A tyrosine on a β-strand, next to a proline-bearing loop, is the landmark of this site on the bacterial small ribosomal subunit protein bS16. The binder is a nanobody, numbered sequentially along its chain. All structures and binding effects described here are computed, and none has been measured.

Target sequence: MVKIRLKRMGKKRKPFYHVVVADARTARDGKIIDKVGTYDPMTTPSTINIDLEKVTTWIKNGAKPTETAKKLIDIAEKAGK

Starting nanobody: QVQLQESGGGLVQPGGSLRLSCAASGRTSGYTYMGWFRQAPGKGREFVASIDEIVDAIDYTDSVKGRFTISRDNAKNTMYLQMNNLKPEDTATYYCARRRPRVGGSPSGREFHWGQGTQVTVSS

Backbone model:
Amino acid sequence: MVKIRLKRMGKKRKPFYHVVVADARTARDGKIIDKVGTYDPMTTPSTINIDLEKVTTWIKNGAKPTETAKKLIDIAEKAGK
Amino acid sequence: QVQLQESGGGLVQPGGSLRLSCAASGRTSGYTYMGWFRQAPGKGREFVASIDEIVDAIDYTDSVKGRFTISRDNAKNTMYLQMNNLKPEDTATYYCARRRPRVGGSPSGREFHWGQGTQVTVSS
């Protein structure tokens, strides 16, 4: 099962996230399959970048977003409309 | 629309404490950025503190670190700013704000929604 999740990057006091596609059976610090976006919670306001074309394709192919990733995807989809 | 109401401002001596509250009502969905800003006379509005609902990240401007604490109570849809060891330079009108996150170059949801402000005066 393939999932879309957040992977924390950056320093301890400066969180930054990649939104990634990974196999659910692989260790959480293992290889990612694809990077589909970023989330920076430390800008004013927070900044989302999501490649919706990639995300749509992965979801059609059976990828399941985590609840946090789904929030980011939903916000990004609504902003495009 | 989201509506914001601040309370808790007042007059306090240097070294004192105040706790500001910001109650949100109306349509709050998607407004995951929450912050406090302040404006002294003759100056622009400046960032004080923020909290993020998505990953619970907290940020402060340097001049308030260690003195101010931002928090939220999701059940009451309320954000707080605990202000300790207040200094005369903290004197300002304090505004709470909510906004949707910035999405790439998208313009949707880009305006801050502001409360009416609450006055904080730190004076002998």

That tyrosine is target Y39, which meets the nanobody's CDR2 loop, as do target Y17 and P41. CDR3 runs along target P45 to I48 and reaches a helix carrying A76 and A79. Each mutant is built on the baseline, the best design so far, and compared with it. All substitutions are in the nanobody.

## R102T and F112L

With R102T and F112L together in CDR3, the predicted effect is negative. In the baseline, R102 forms backbone-to-backbone hydrogen bonds with target S46 and I48, while F112 only grazes target T44. The mutant cannot be placed reliably on the target. Threonine keeps the same backbone groups, so the old contacts offer no simple explanation, and either substitution could be responsible. Neither is kept.

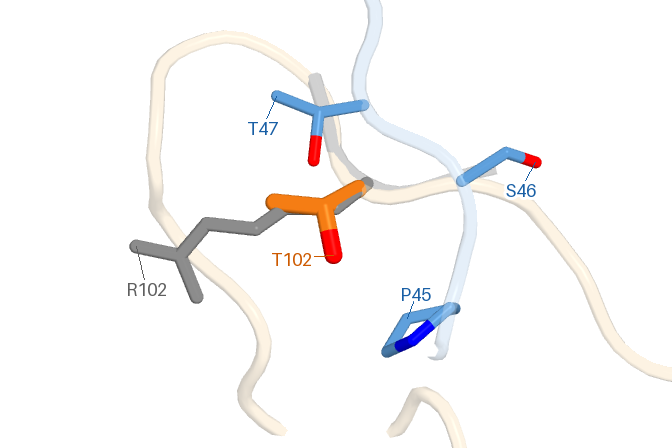
R102T near target P45, S46 and T47, with the old side chain in gray, the new one in orange and target residues in blue. The close-ups each come from a single predicted structure, whose polar contacts are dashed; the discussion ignores those that don't recur across predictions.

## Y33I

Y33I, in CDR1, underperforms badly in silico. Y33 has no persistent contact with the target, yet the isoleucine version yields no dependable binding mode. One possibility is that the tyrosine supports the neighbouring binding loops in a way that a shorter, branched side chain cannot. Y33 stays.

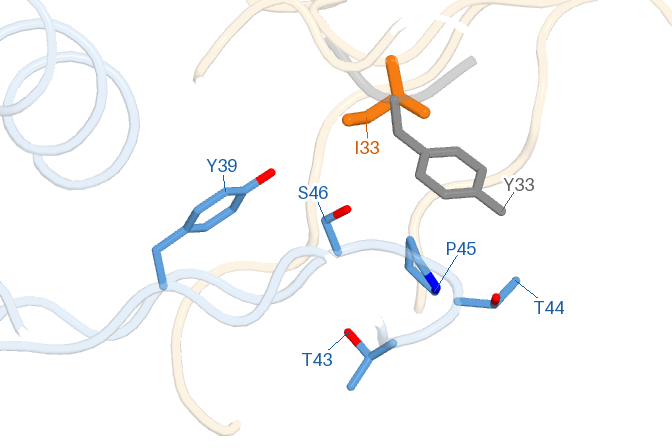
Y33I, shown with target Y39, T44, P45 and S46.

## V103L

Predicted binding is weaker with V103L. This CDR3 valine rests against target A76 and A79 on the helix. Leucine keeps A79 and touches target I48, but loses A76. Both side chains are hydrophobic, which suggests that shape matters here, with the compact valine fitting the small alanines better. The valine is retained.

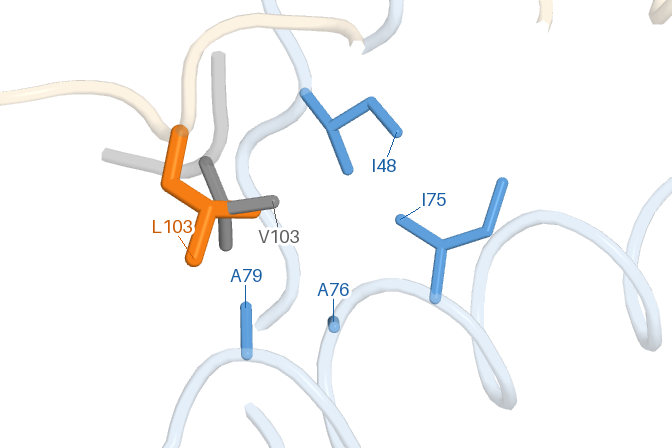
V103L among target I48, I75, A76 and A79.

## R100K

The CDR3 substitution R100K leaves predicted binding about the same. Arginine and lysine both just brush target P45. Exchanging one long, positive side chain for another at the margin of the interface gives the target little to distinguish, and the baseline keeps R100.

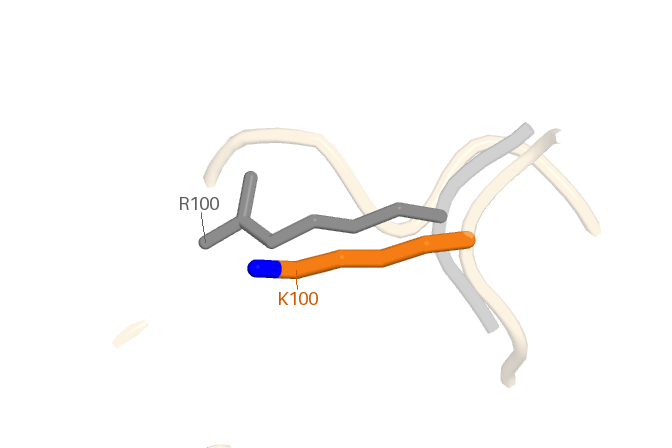
R100K, with no target residue close enough to be drawn.

## R110T

R110T is expected to enhance affinity. The CDR3 arginine has no lasting contact with the target, whereas threonine settles against target P45. A proline ring offers a small nonpolar surface, which a short side chain with a methyl group can plausibly cover more readily than a flexible, charged one. This mutant becomes the baseline.

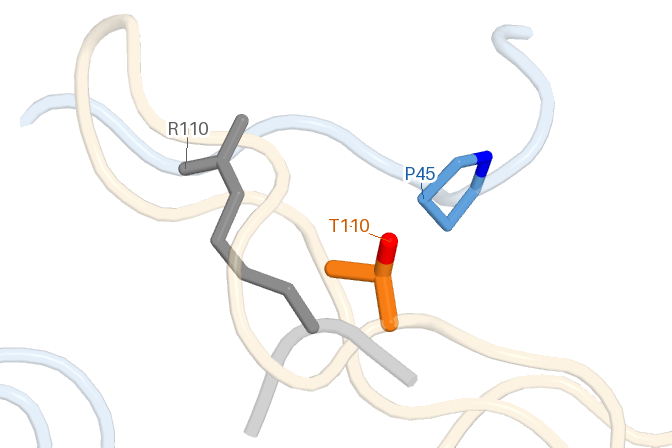
R110T beside target P45.

## R102K

R102K makes no appreciable difference in silico. Lysine preserves the backbone hydrogen bonds to target S46 and I48, and it lies against target T47 just as arginine does in the current baseline. Main-chain bonds need no particular side-chain tip, and both residues have a long aliphatic stem to offer T47. R102 remains.

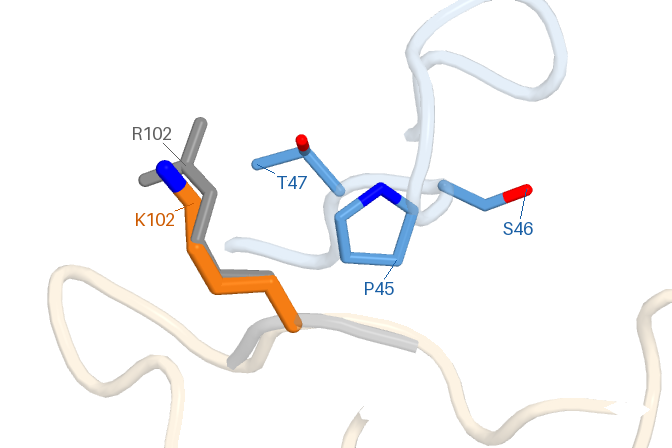
R102K alongside target P45, S46 and T47.

## D52S

For D52S, in CDR2, the predicted effect is strongly negative. D52 hydrogen-bonds to target Y39 and sits against both that ring and target P41. With serine, the modelled placement becomes uncertain. Serine can form hydrogen bonds, but it is shorter and uncharged, so it probably cannot replace a carboxylate as the tyrosine's partner. The substitution is dropped.

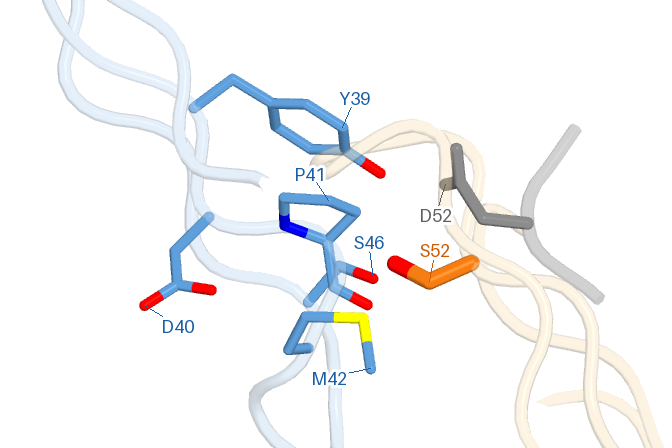
D52S laid onto the baseline's pose, near target Y39, P41 and S46.

## D52V and G104V

The mutant combining D52V in CDR2 with G104V in CDR3 is far inferior by the score. No trustworthy complex emerges. Valine at 52 has no polar group for the hydrogen bond to target Y39, while valine at 104 adds bulk where glycine's backbone bonds to target I48. Since D52S alone is so damaging, losing the aspartate could be explanation enough, but this pair cannot separate the two effects. The baseline stands.

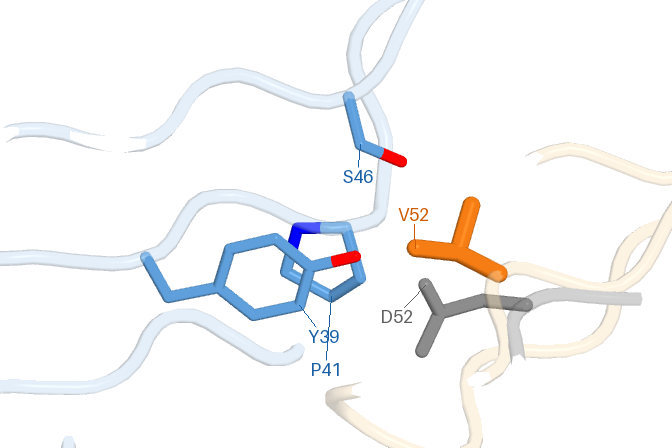
D52V laid onto the baseline's pose, with target Y39, P41 and S46.

## P101A and R102K

Pairing P101A with R102K in CDR3 leaves predicted affinity essentially level. Alanine touches target S46 and I48 as proline does. K102 keeps its backbone bonds to those residues, although its contact with target T47 disappears. Because R102K alone is also neutral, the proline ring appears dispensable when another small side chain fills its place. Neither substitution is carried forward.

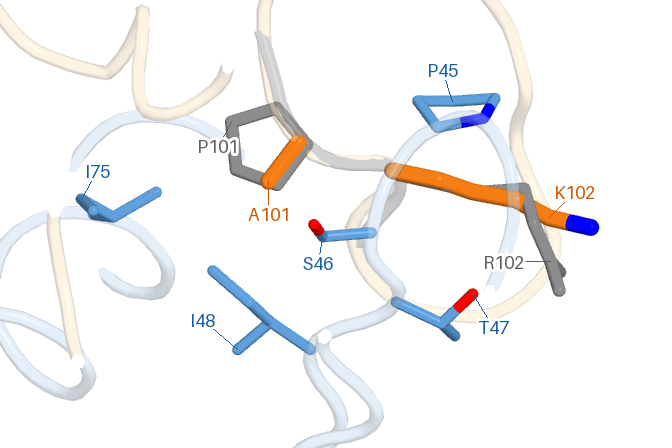
P101A and R102K with target S46, T47, I48 and I75.

## D59E

D59E performs on a par with the baseline in silico. In this CDR2 position, both aspartate and glutamate lean on target M42. The contact involves no charge pairing, and the extra methylene seems to add nothing useful. D59 is left in place.

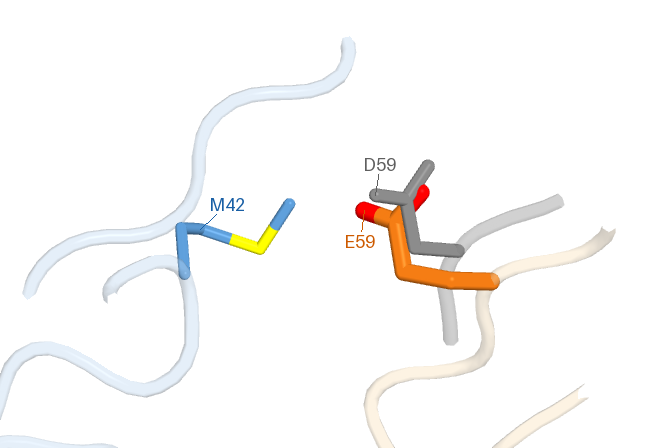
D59E next to target M42.

## R99K

R99K is expected to reduce affinity. Both versions of this CDR3 residue touch target P45, so the contacts alone do not explain the loss. Arginine's flat guanidinium group may cover the proline ring better, or help hold the loop in shape. The swap that is neutral at 100 and 102 carries a cost here, and R99 stays.

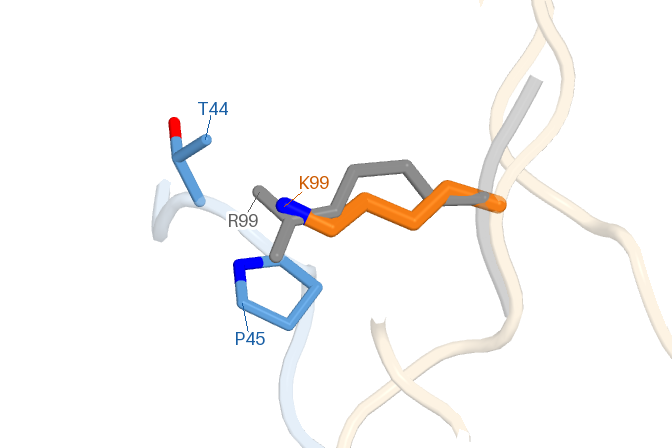
R99K near target T44 and P45.

## I58V

With I58V in CDR2, predicted binding hardly moves. Neither residue engages the target consistently, and removing one carbon while keeping a branched hydrophobic side chain probably disturbs the nanobody very little. The baseline is unchanged.

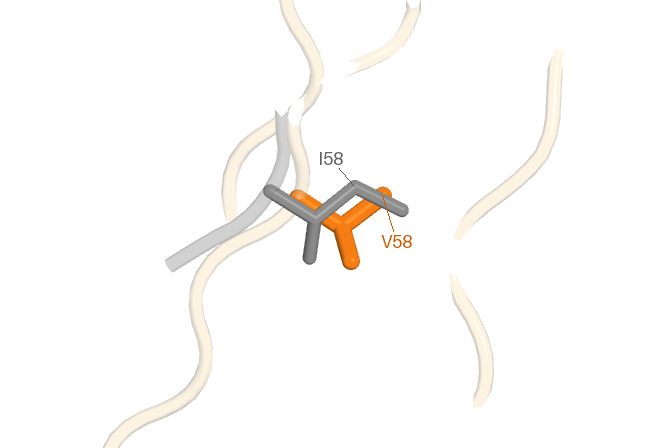
I58V, which has no target residue near enough to show.

## Y33F and D52N

Y33F in CDR1 and D52N in CDR2 together give much weaker predicted binding. Y33 has no regular target contact, while D52 is the hydrogen-bond partner of target Y39, and the mutant finds no convincing position on the target. The changes look mild: phenylalanine lacks only a hydroxyl, and asparagine keeps aspartate's shape without its charge. Both positions have already proved sensitive on their own, however, so either could account for the result. Both substitutions are discarded.

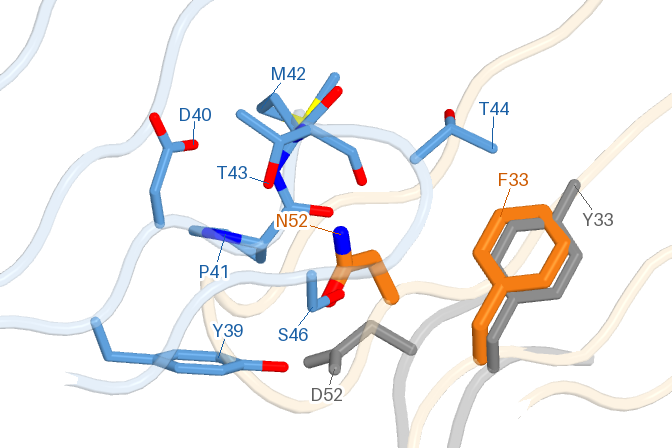
Y33F and D52N laid onto the baseline's pose, near target Y39, P41, T44 and S46.

## P101Y

P101Y, in CDR3, underperforms by a wide margin in silico. Proline nestles against target S46 and I48, and with tyrosine the binding mode is no longer well defined. Given that alanine is tolerated, the likely problem is size: an aromatic ring may push CDR3 away from the strand it hydrogen-bonds to. P101 is retained.

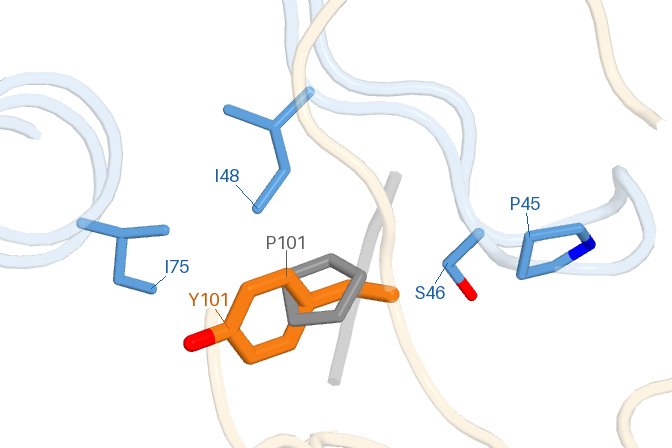
P101Y amid target P45, S46, I48 and I75.

## D52W and R100H

D52W in CDR2 combined with R100H in CDR3 is expected to reduce affinity sharply. The complex cannot be modelled with confidence. Tryptophan puts a large ring where a small carboxylate meets target Y39 and P41, whereas histidine replaces a residue that only skims target P45. Position 52 is the likelier cause, as every mutant lacking D52 fares very poorly, though R100H is not tested alone. Neither is adopted.

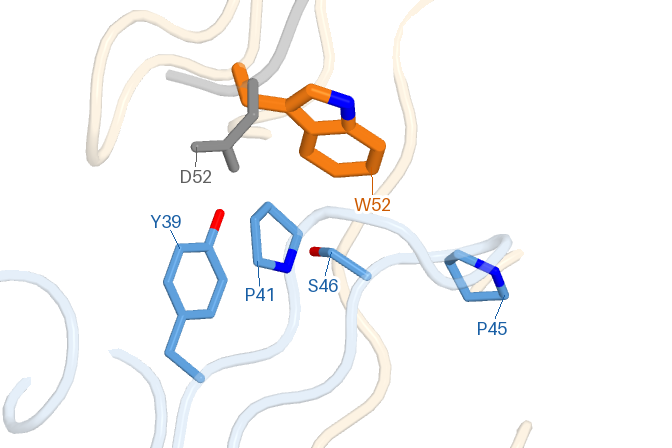
D52W with target Y39, P41, P45 and S46.

## V55I and S108R

The mutant carrying V55I in CDR2 and S108R in CDR3 outperforms the baseline in silico. I55 touches the same target residues as valine, Y17, Y39 and P41, and its extra carbon may fill the space among those rings more fully. Neither serine nor arginine at 108 holds a stable contact at this stage. Elsewhere, nanobody I54 loses touch with target K71, and nanobody A57 with target P41. The contacts do not show which substitution brings the gain, and both enter the baseline.

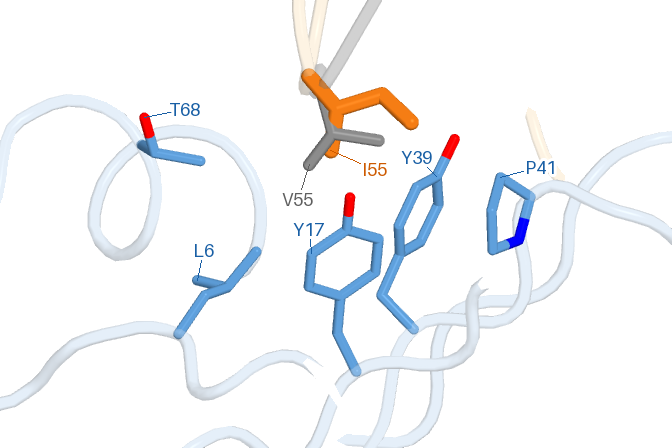
V55I near target L6, Y17, Y39, P41 and T68.

## G104V

On its own, G104V in CDR3 is superior by the score. Valine keeps glycine's backbone hydrogen bond to target I48 and adds a side-chain contact with target N49. Nearby, nanobody S106 now touches target A79 and hydrogen-bonds to its backbone. Nanobody I54 gains target I75, while P101 loses target S46.

Valine favors extended backbones, so it may steady the pairing with the target strand. The result also points to D52V as the liability in the earlier double mutant, although the baseline has changed since then. G104V is kept.

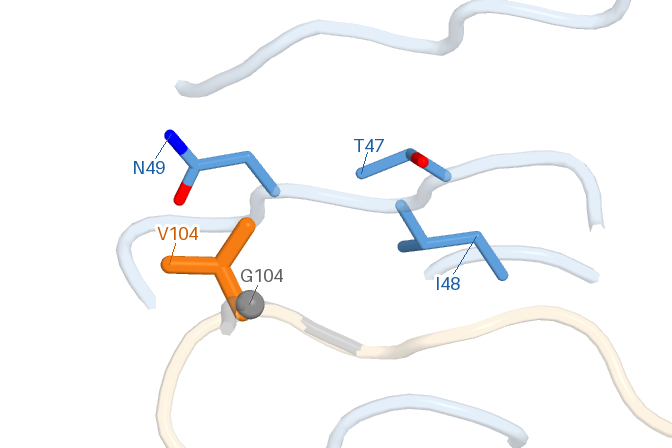
G104V alongside target T47, I48 and N49.

## The resulting design

The best design carries V55I, G104V, S108R and R110T. Its predicted binding is far stronger than that of the starting nanobody, and its interface is modelled with confidence.

Final nanobody: QVQLQESGGGLVQPGGSLRLSCAASGRTSGYTYMGWFRQAPGKGREFVASIDEIIDAIDYTDSVKGRFTISRDNAKNTMYLQMNNLKPEDTATYYCARRRPRVVGSPRGTEFHWGQGTQVTVSS

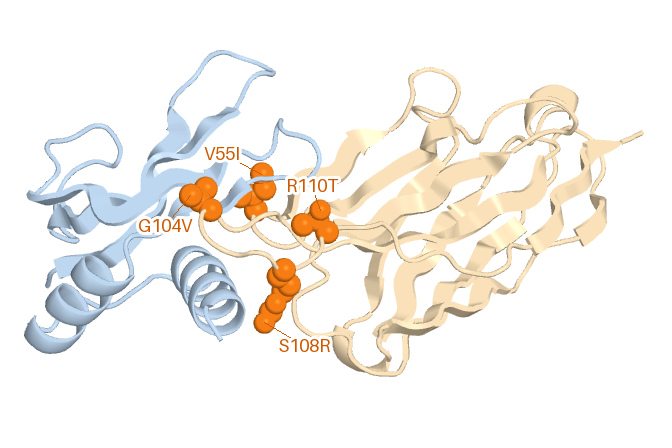
The final complex, with the target in pale blue, the nanobody in pale orange and the side chains that differ from the start as orange spheres.

In this model, nanobody R108 reaches the target helix, touching A79 and hydrogen-bonding to the backbone of K78. Nanobody S29 also bonds to target K78, and the backbone of nanobody E53 to target K71. Framework R72 of the nanobody lies close to that same K71, a potentially unfavorable meeting of positive charges that no mutant tests.

## What this target wants

Around target Y39, the predictions favor aspartate at nanobody position 52 as a hydrogen-bond partner, with branched hydrophobic residues beside it. Nanobody I54 covers target Y39, L72 and I75, and I55 covers target Y17, Y39 and P41.

Along target S46 to N49, they favor a CDR3 that pairs through its backbone at 102 and 104. Its side chains do best when small at 101, arginine or lysine at 102, and valine at both 103 and 104. Target P45 is best served by arginine at 99 and threonine at 110, while nanobody S106 and R108 supply hydrogen bonds to the backbone at the end of the target helix.

The predictions argue against replacing nanobody D52 or Y33, even though the latter makes no persistent contact. They also disfavor a bulky ring at 101, leucine at 103 and lysine at 99. Conservative swaps at 58, 59 and 100 are tolerated but bring no predicted gain.